# Fitting a nanobody to a bacterial XRE family transcriptional regulator

A protein surface that mixes hydrophobic side chains, charged groups and exposed backbone poses a chemical problem: a binder must cover the oily parts without stripping water from polar groups and leaving them unpaired. The target here, a bacterial transcriptional regulator of the XRE family, presented such a surface across its helices and loops.

Target sequence: MKKTIPGWDDTRITSSSGNIFVDLGFDEAEAQIMAMRVELMVSIEKHIAAQGWTQAEAAKRLGITQPRVSKLKKGAWDEFSVDMLLTLAARAGLHPELRLAA

Starting nanobody: QWQLVESGGGLVQAGGSLRLSCTASGRTDGYYGMGWYRQTAGNEREWVAFIIIDGRIIYADSVKGRFTISRDNAKNTVYLQMNSLKPEDTAVYYCARLVLSPARGTLYWYWGQGTPVTVSS

Backbone model:
């Protein structure tokens, strides 16, 4: 056995249902919330990177501690509620909007 | 930064048992869960068993009642007890961790190197 490479980028998740959390057994409503948390965390991190903020600058703009920024960047999704992520997005200048798909 | 080391594979007669283990090292932040995939002769990887960070356990239908996943958080180790093995269970078994990378903008699997299991008839 010698061919498996941990952390392989080309093994990114492709969900058969369009939502990997559904494929892993979360109910539909919970899976939607988990997917929204992922999207919010990704959007905030991409914005921090696009703005060129250091971790200290991000902490100041988001109104949280630097260790908290580190947790956000590392994907510690279960430590951030949807409400908190929307607040952080707003403080970052992203102007979050909630829409229900028709 | 993640490392996953599997062990416990081998050759076994149909009806037999094997216990796989997987030890994780490195950073553990940002993962949603850890479990096992397998790749059979049909070339498609399929998930087998998964334990979510909150402790919930999920099995693929094909292994329910025969396989048991467990974890030892103190050792960062996940186990797969495989009972009543069938020739159809022959595959390379991969330990896998589902990880969120906000910097990369995606979820992805971190995979071990795999441990082959052969179930002879």
């Amino acid at each position: 056995m010698k061919k498996t490479i941990p952390g392989w980028d080309d093994t990114r998740i492709t969900s058969s249902s369009g939502n990997i959390f559904v494929d892993l057994g979360f109910d539909e409503a919970e899976a939607q919330i988990m997917a929204m948390r992922v999207e919010l965390m990704v959007s905030i991190e991409k914005h921090i990177a696009a703005q060129g903020w250091t971790q200290a600058e991000a902490a100041k703009r988001l109104g949280i501690t630097q260790p908290r920024v580190s947790k956000l960047k590392k994907g510690a999704w279960d430590e951030f509620s949807v409400d908190m992520l929307l607040t952080l997005a707003a403080r970052a200048g992203l102007h979050p909007e909630l829409r229900l798909a028709a | 930064q993640w490392q996953l080391v599997e062990s416990g594979g081998g050759l076994v007669q149909a009806g037999g048992s094997l216990r796989l283990s997987c030890t994780a090292s490195g950073r553990t932040d940002g993962y949603y869960g850890m479990g096992w995939y397998r790749q059979t002769a049909g070339n498609e990887r399929e998930w087998v068993a998964f334990i979510i960070i909150d402790g919930r356990i999920i099995y693929a239908d094909s292994v329910k009642g025969r396989f048991t996943i467990s974890r030892d958080n103190a050792k960062n180790t996940v186990y797969l007890q495989m009972n009543s093995l069938k020739p159809e269970d022959t595959a390379v078994y991969y330990c896998a961790r589902l990880v969120l990378s906000p910097a990369r903008g995606t979820l992805y699997w971190y995979w071990g190197q795999g441990t082959p299991v052969t179930v002879s008839s």

Every structure was predicted, and every binding outcome was inferred from those predictions without measurement. Residues are numbered sequentially along each chain, not by an antibody scheme. Each variant was compared with its parent, the best design up to that point, and its swaps were kept only if it ranked better.

## The rim and the aromatic patch

The first variant swapped R to Y at position 27 and G to L at position 105, and it ranked worse. In the parent, binder R27 lay against target K74, while binder G105 grazed target V42 and K46. The variant could not be placed reliably on the target, so its contacts offered no explanation.

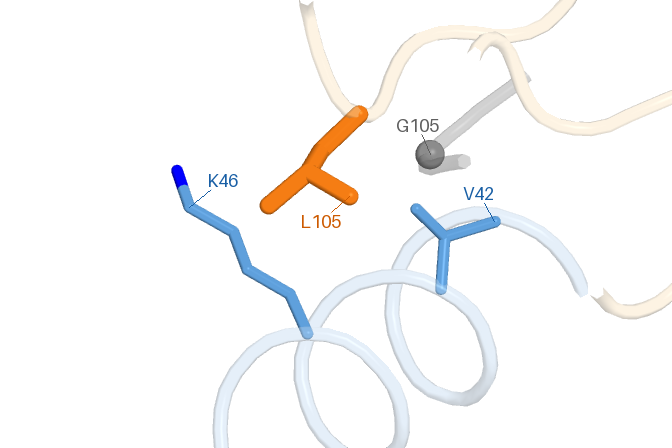
G to L at position 105, with the old residue in gray, the new one in orange and target K46 and V42 in blue. Throughout, dashed lines are the polar contacts of just the one model drawn; the text counts only contacts that most of the models share.

Swapping Y to F at position 32 and I to N at position 58 gave a predicted gain, and this variant became the parent. Like the tyrosine, binder F32 met target F21, M34 and W77, but it had no hydroxyl to accommodate. Binder I58 had rested on target L24, whereas N58 hydrogen-bonded to that residue's backbone and touched target G25. The pose shifted, adding a backbone hydrogen bond between binder G30 and target K74. Either swap could have been responsible.

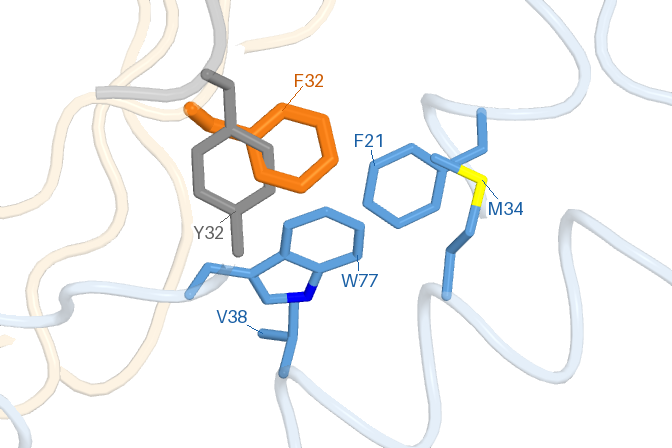
Y to F at position 32, among target F21, M34, V38 and W77.

## The helical faces and their flanking loops

L to Y at position 100, with Y to H at position 108, was predicted to be damaging. Binder L100 had nestled among target V38, M41, G75 and W77, but in a shifted pose the tyrosine reached only target V42, perhaps because its ring was too bulky. At binder position 108, contact with target S15 gave way to a light touch on target I13.

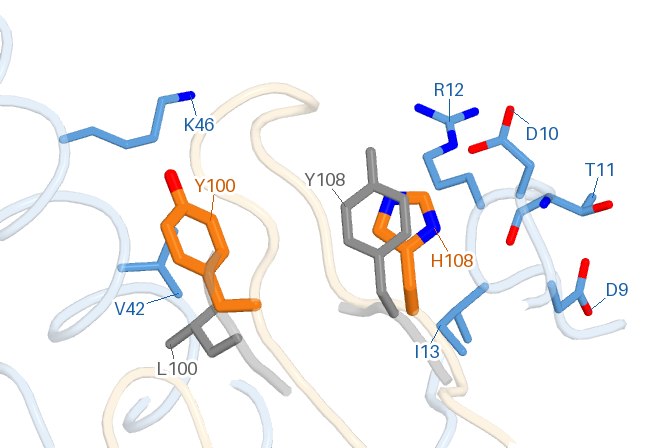
L to Y at position 100 and Y to H at position 108 near target I13 and V42, with the old binder overlaid on the new pose.

A large predicted loss followed F to S at position 50 and R to D at position 56. Binder S50 still touched target L24 and added a hydrogen bond to its backbone. Binder R56, however, had formed a salt bridge with target E30, and aspartate put a negative charge beside that glutamate. Repulsion was a plausible cause, although losing the ring at position 50 may also have mattered.

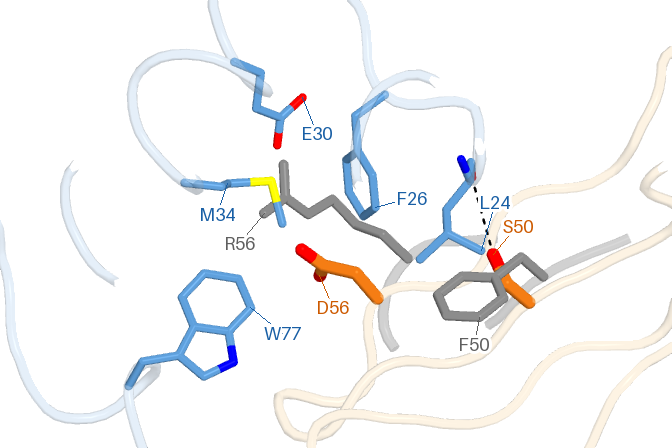
R to D at position 56 and F to S at position 50, beside target L24, F26 and E30.

The variant with G to Y at position 30 and W to N at position 109 ranked worse. Binder Y30 kept the backbone hydrogen bond to target K74. Binder W109 had covered target I20 and L24 and bonded to the backbone of target T14, while asparagine only skimmed target I13 and I20. The pose moved, and the lost hydrophobic cover probably contributed to the result.

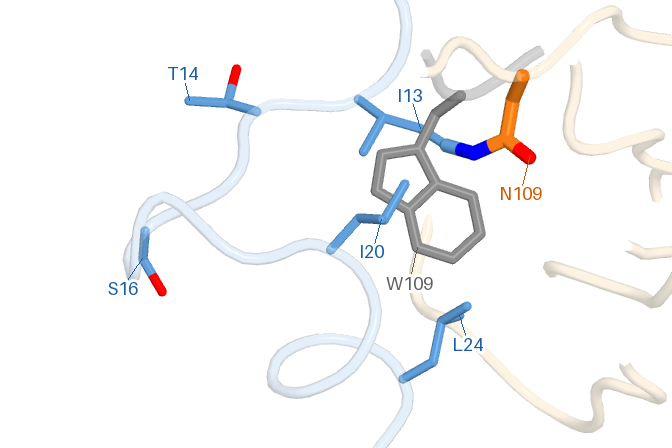
W to N at position 109, with target I13, T14, I20 and L24.

With L to M at position 100 and T to G at position 106, the nanobody was predicted to bind more tightly, and both swaps passed into the parent. Binder M100 retained contact with target V38, M41 and G75 but not W77, and binder P102 regained target K73. Position 106 made only glancing contact before and after. A flexible methionine or a less constrained glycine may have helped this loop, CDR3, to settle.

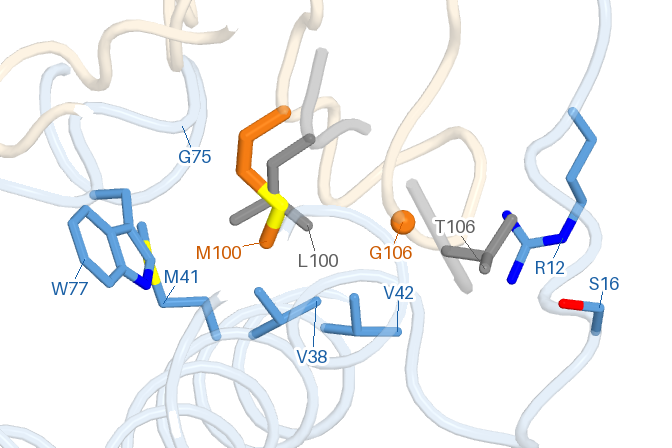
L to M at position 100 and T to G at position 106, near target V38, M41, V42 and G75.

## The surface around target F21 and L24

The predicted effect of F to Y at position 32 and G to P at position 105 was strongly negative. In a shifted pose, binder Y32 touched target G75 and W77 and left F21 and M34. Binder P105, like the glycine, scarcely reached target V42. The hydroxyl may have suited the nonpolar patch poorly, or proline may have restricted the loop.

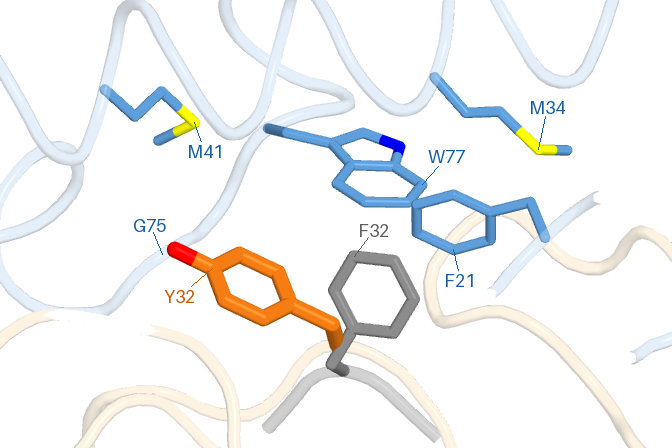
F to Y at position 32, with target F21, M34, G75 and W77.

Swapping N to I at position 58 and L to P at position 107 ranked far worse. Binder I58 lost the hydrogen bond to target L24. Binder L107 had contacted target I13, F21 and V38 and paired with the backbone of I13, whereas proline met only target I20. Proline has no backbone NH to donate, which could explain the broken pairing.

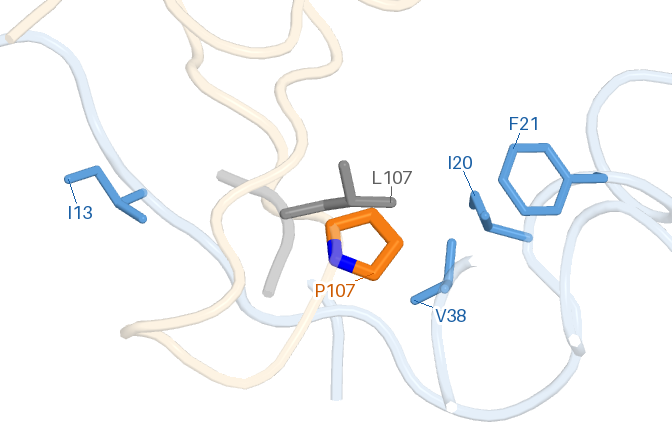
L to P at position 107, beside target I13, I20, F21 and V38.

M to T at position 100 and Y to F at position 110 brought a predicted loss. Binder T100 touched target V42 in place of V38, M41 and G75, suggesting that it was too short or polar for the methionine's site. Binder position 110 moved from target W8 to D10, R12 and I13. As the pose changed, binder F32 lost target F21 and M34.

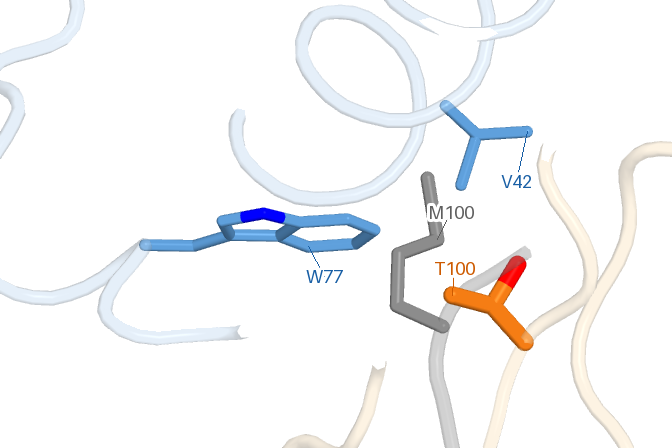
M to T at position 100 near target V42 and W77, with the old binder overlaid on the new pose.

A variant carrying F to I at position 50 and N to Y at position 58 was predicted to bind more weakly. Binder I50 stayed against target L24. Binder Y58 spread over target L24, G25 and F26 but lacked the asparagine's hydrogen bond. The broader contact apparently did not make up for that missing bond, the smaller residue at position 50, or both.

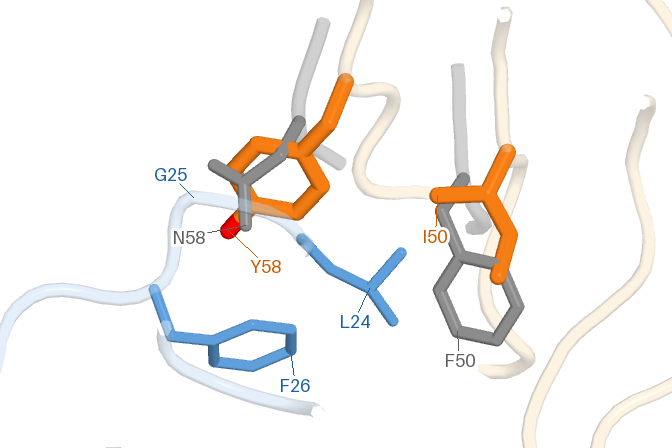
N to Y at position 58 and F to I at position 50, against target L24, G25 and F26.

## The charged border and the hydrophobic center

P to T at position 102, together with G to D at position 106, was predicted to be very damaging. Binder P102 had rested on target E45, K73 and G75, and threonine kept only E45. Binder D106 formed a salt bridge with target R12, but the pose shifted and binder F32 left target F21 and M34. The new charge pair may have come at the expense of the fit elsewhere.

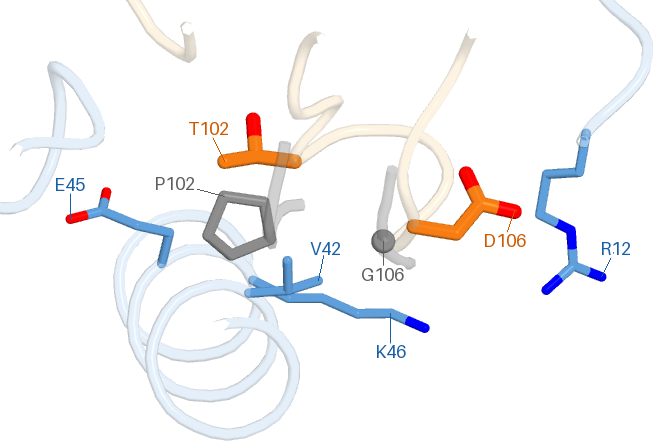
P to T at position 102 and G to D at position 106 near target R12 and E45, with the old binder overlaid on the new pose.

For G to K at position 30 and I to L at position 53, the predicted effect was negative. Binder K30 touched target G75 and A76 and made a salt bridge with target D78, but lost the backbone bond to target K74. Binder position 53 moved from target D78 to W77. Again, an added salt bridge seemed insufficient to offset the other changes.

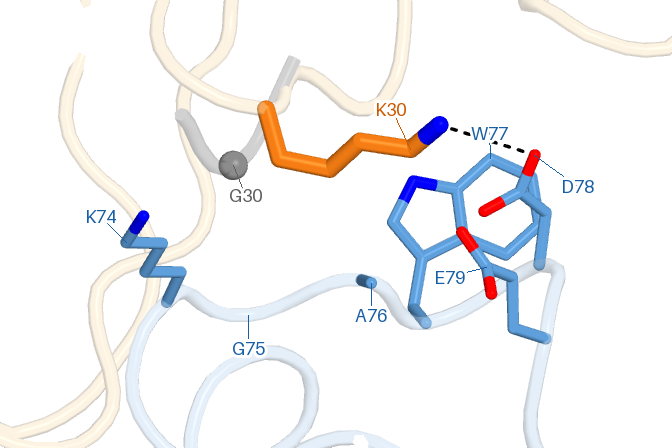
G to K at position 30, with target K74, G75, A76 and D78.

The variant combining F to L at position 32 and L to R at position 107 ranked far worse. Binder L32 met target V38 and W77 but neither F21 nor M34. Binder R107 kept target V38 while losing F21 and the backbone pairing with I13. A smaller side chain at one position and a charge amid nonpolar neighbors at the other were both plausible causes.

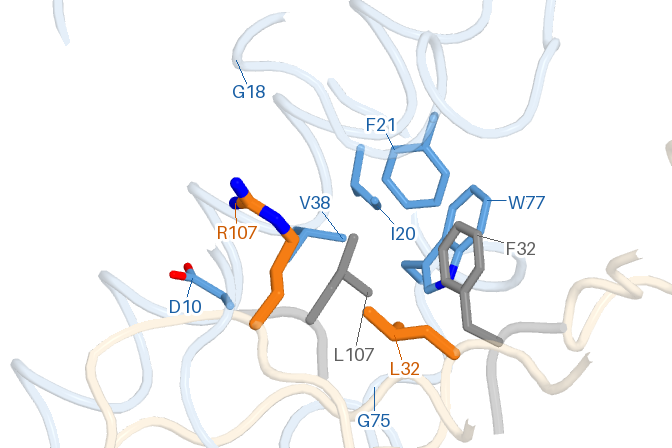
L to R at position 107 and F to L at position 32, among target F21, V38 and W77.

## The turn around target K74

Swapping D to N at position 29 and G to E at position 30 produced a predicted loss. Binder D29 had leaned on target K74, whereas asparagine found no consistent partner. Binder E30 touched that lysine without the glycine's backbone hydrogen bond, so either swap may have loosened this edge.

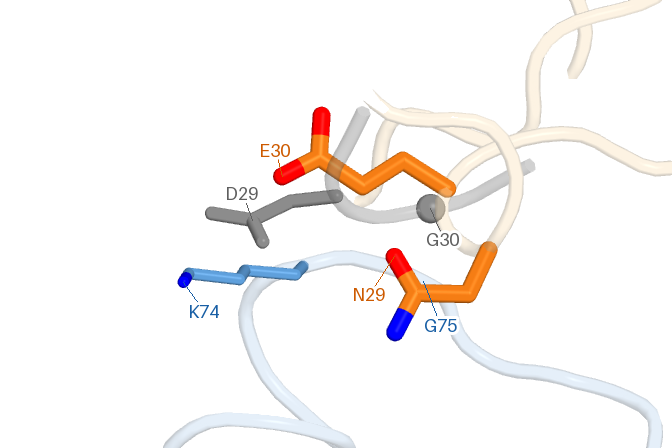
G to E at position 30 and D to N at position 29, beside target K74 and G75.

When G to E at position 30 came with F to Q at position 50, the nanobody was predicted to bind much more weakly. Binder E30 lay along target K74, G75 and A76, again without the backbone bond. Binder Q50 still reached target L24, but the pose shifted. A polar amide against leucine may explain why this loss exceeded the previous one.

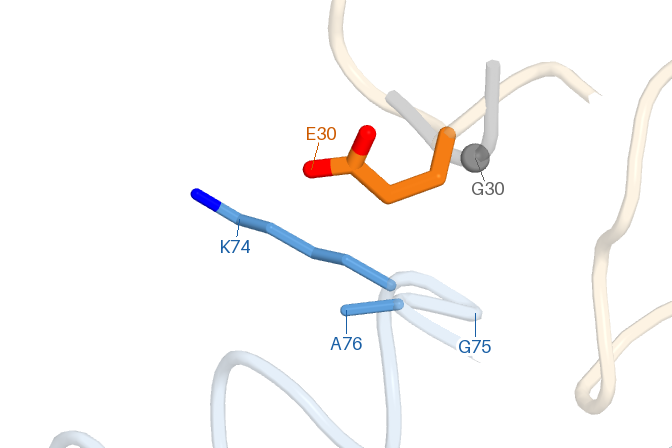
G to E at position 30, alongside target K74, G75 and A76.

The variant with M to I at position 100 and A to Y at position 103 ranked worse. Binder I100 kept target V38 and G75 but exchanged M41 for W77, perhaps reflecting its shorter, branched shape. Binder A103 had brushed target E45, and the much larger tyrosine only brushed E45 and K73. These modest contact changes did not settle the cause.

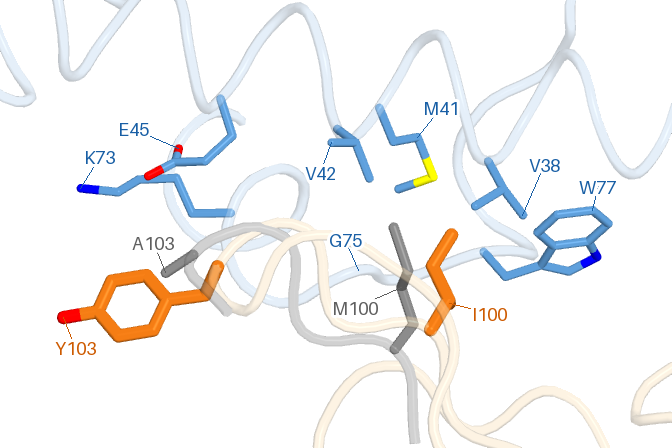
M to I at position 100 and A to Y at position 103, near target V38, M41, E45, K73 and W77.

## The whole interface

The best design carried Y to F at position 32, I to N at position 58, L to M at position 100 and T to G at position 106. It ranked far better than the start, and its interface was predicted with moderate confidence.

Final nanobody: QWQLVESGGGLVQAGGSLRLSCTASGRTDGYFGMGWYRQTAGNEREWVAFIIIDGRINYADSVKGRFTISRDNAKNTVYLQMNSLKPEDTAVYYCARLVMSPARGGLYWYWGQGTPVTVSS

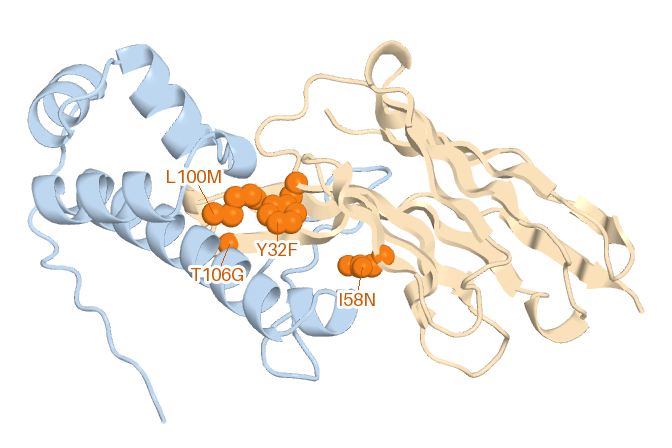
The final complex, with the target in pale blue, the binder in pale orange and the side chains that differ from the start as orange spheres.

Because the swaps came in pairs, preferences at single positions remained inferences. The predictions favored a hydrophobic center in the binder: phenylalanine at 32 against target F21, M34 and W77, a flexible methionine at 100 against target V38 and M41, and leucine at 107 paired with the backbone of target I13. Aromatic binder residues F50 and W109 covered target L24.

Around that center, they favored asparagine at binder position 58 for the backbone of target L24, arginine at 56 for target E30, glycine at 30 beside target K74, and proline at 102 with glycine at 106 in CDR3. They argued against an acid facing target E30, polar replacements for the hydrophobic anchors, proline at binder position 105 or 107, and new salt bridges gained at the cost of existing backbone bonds or nonpolar contact.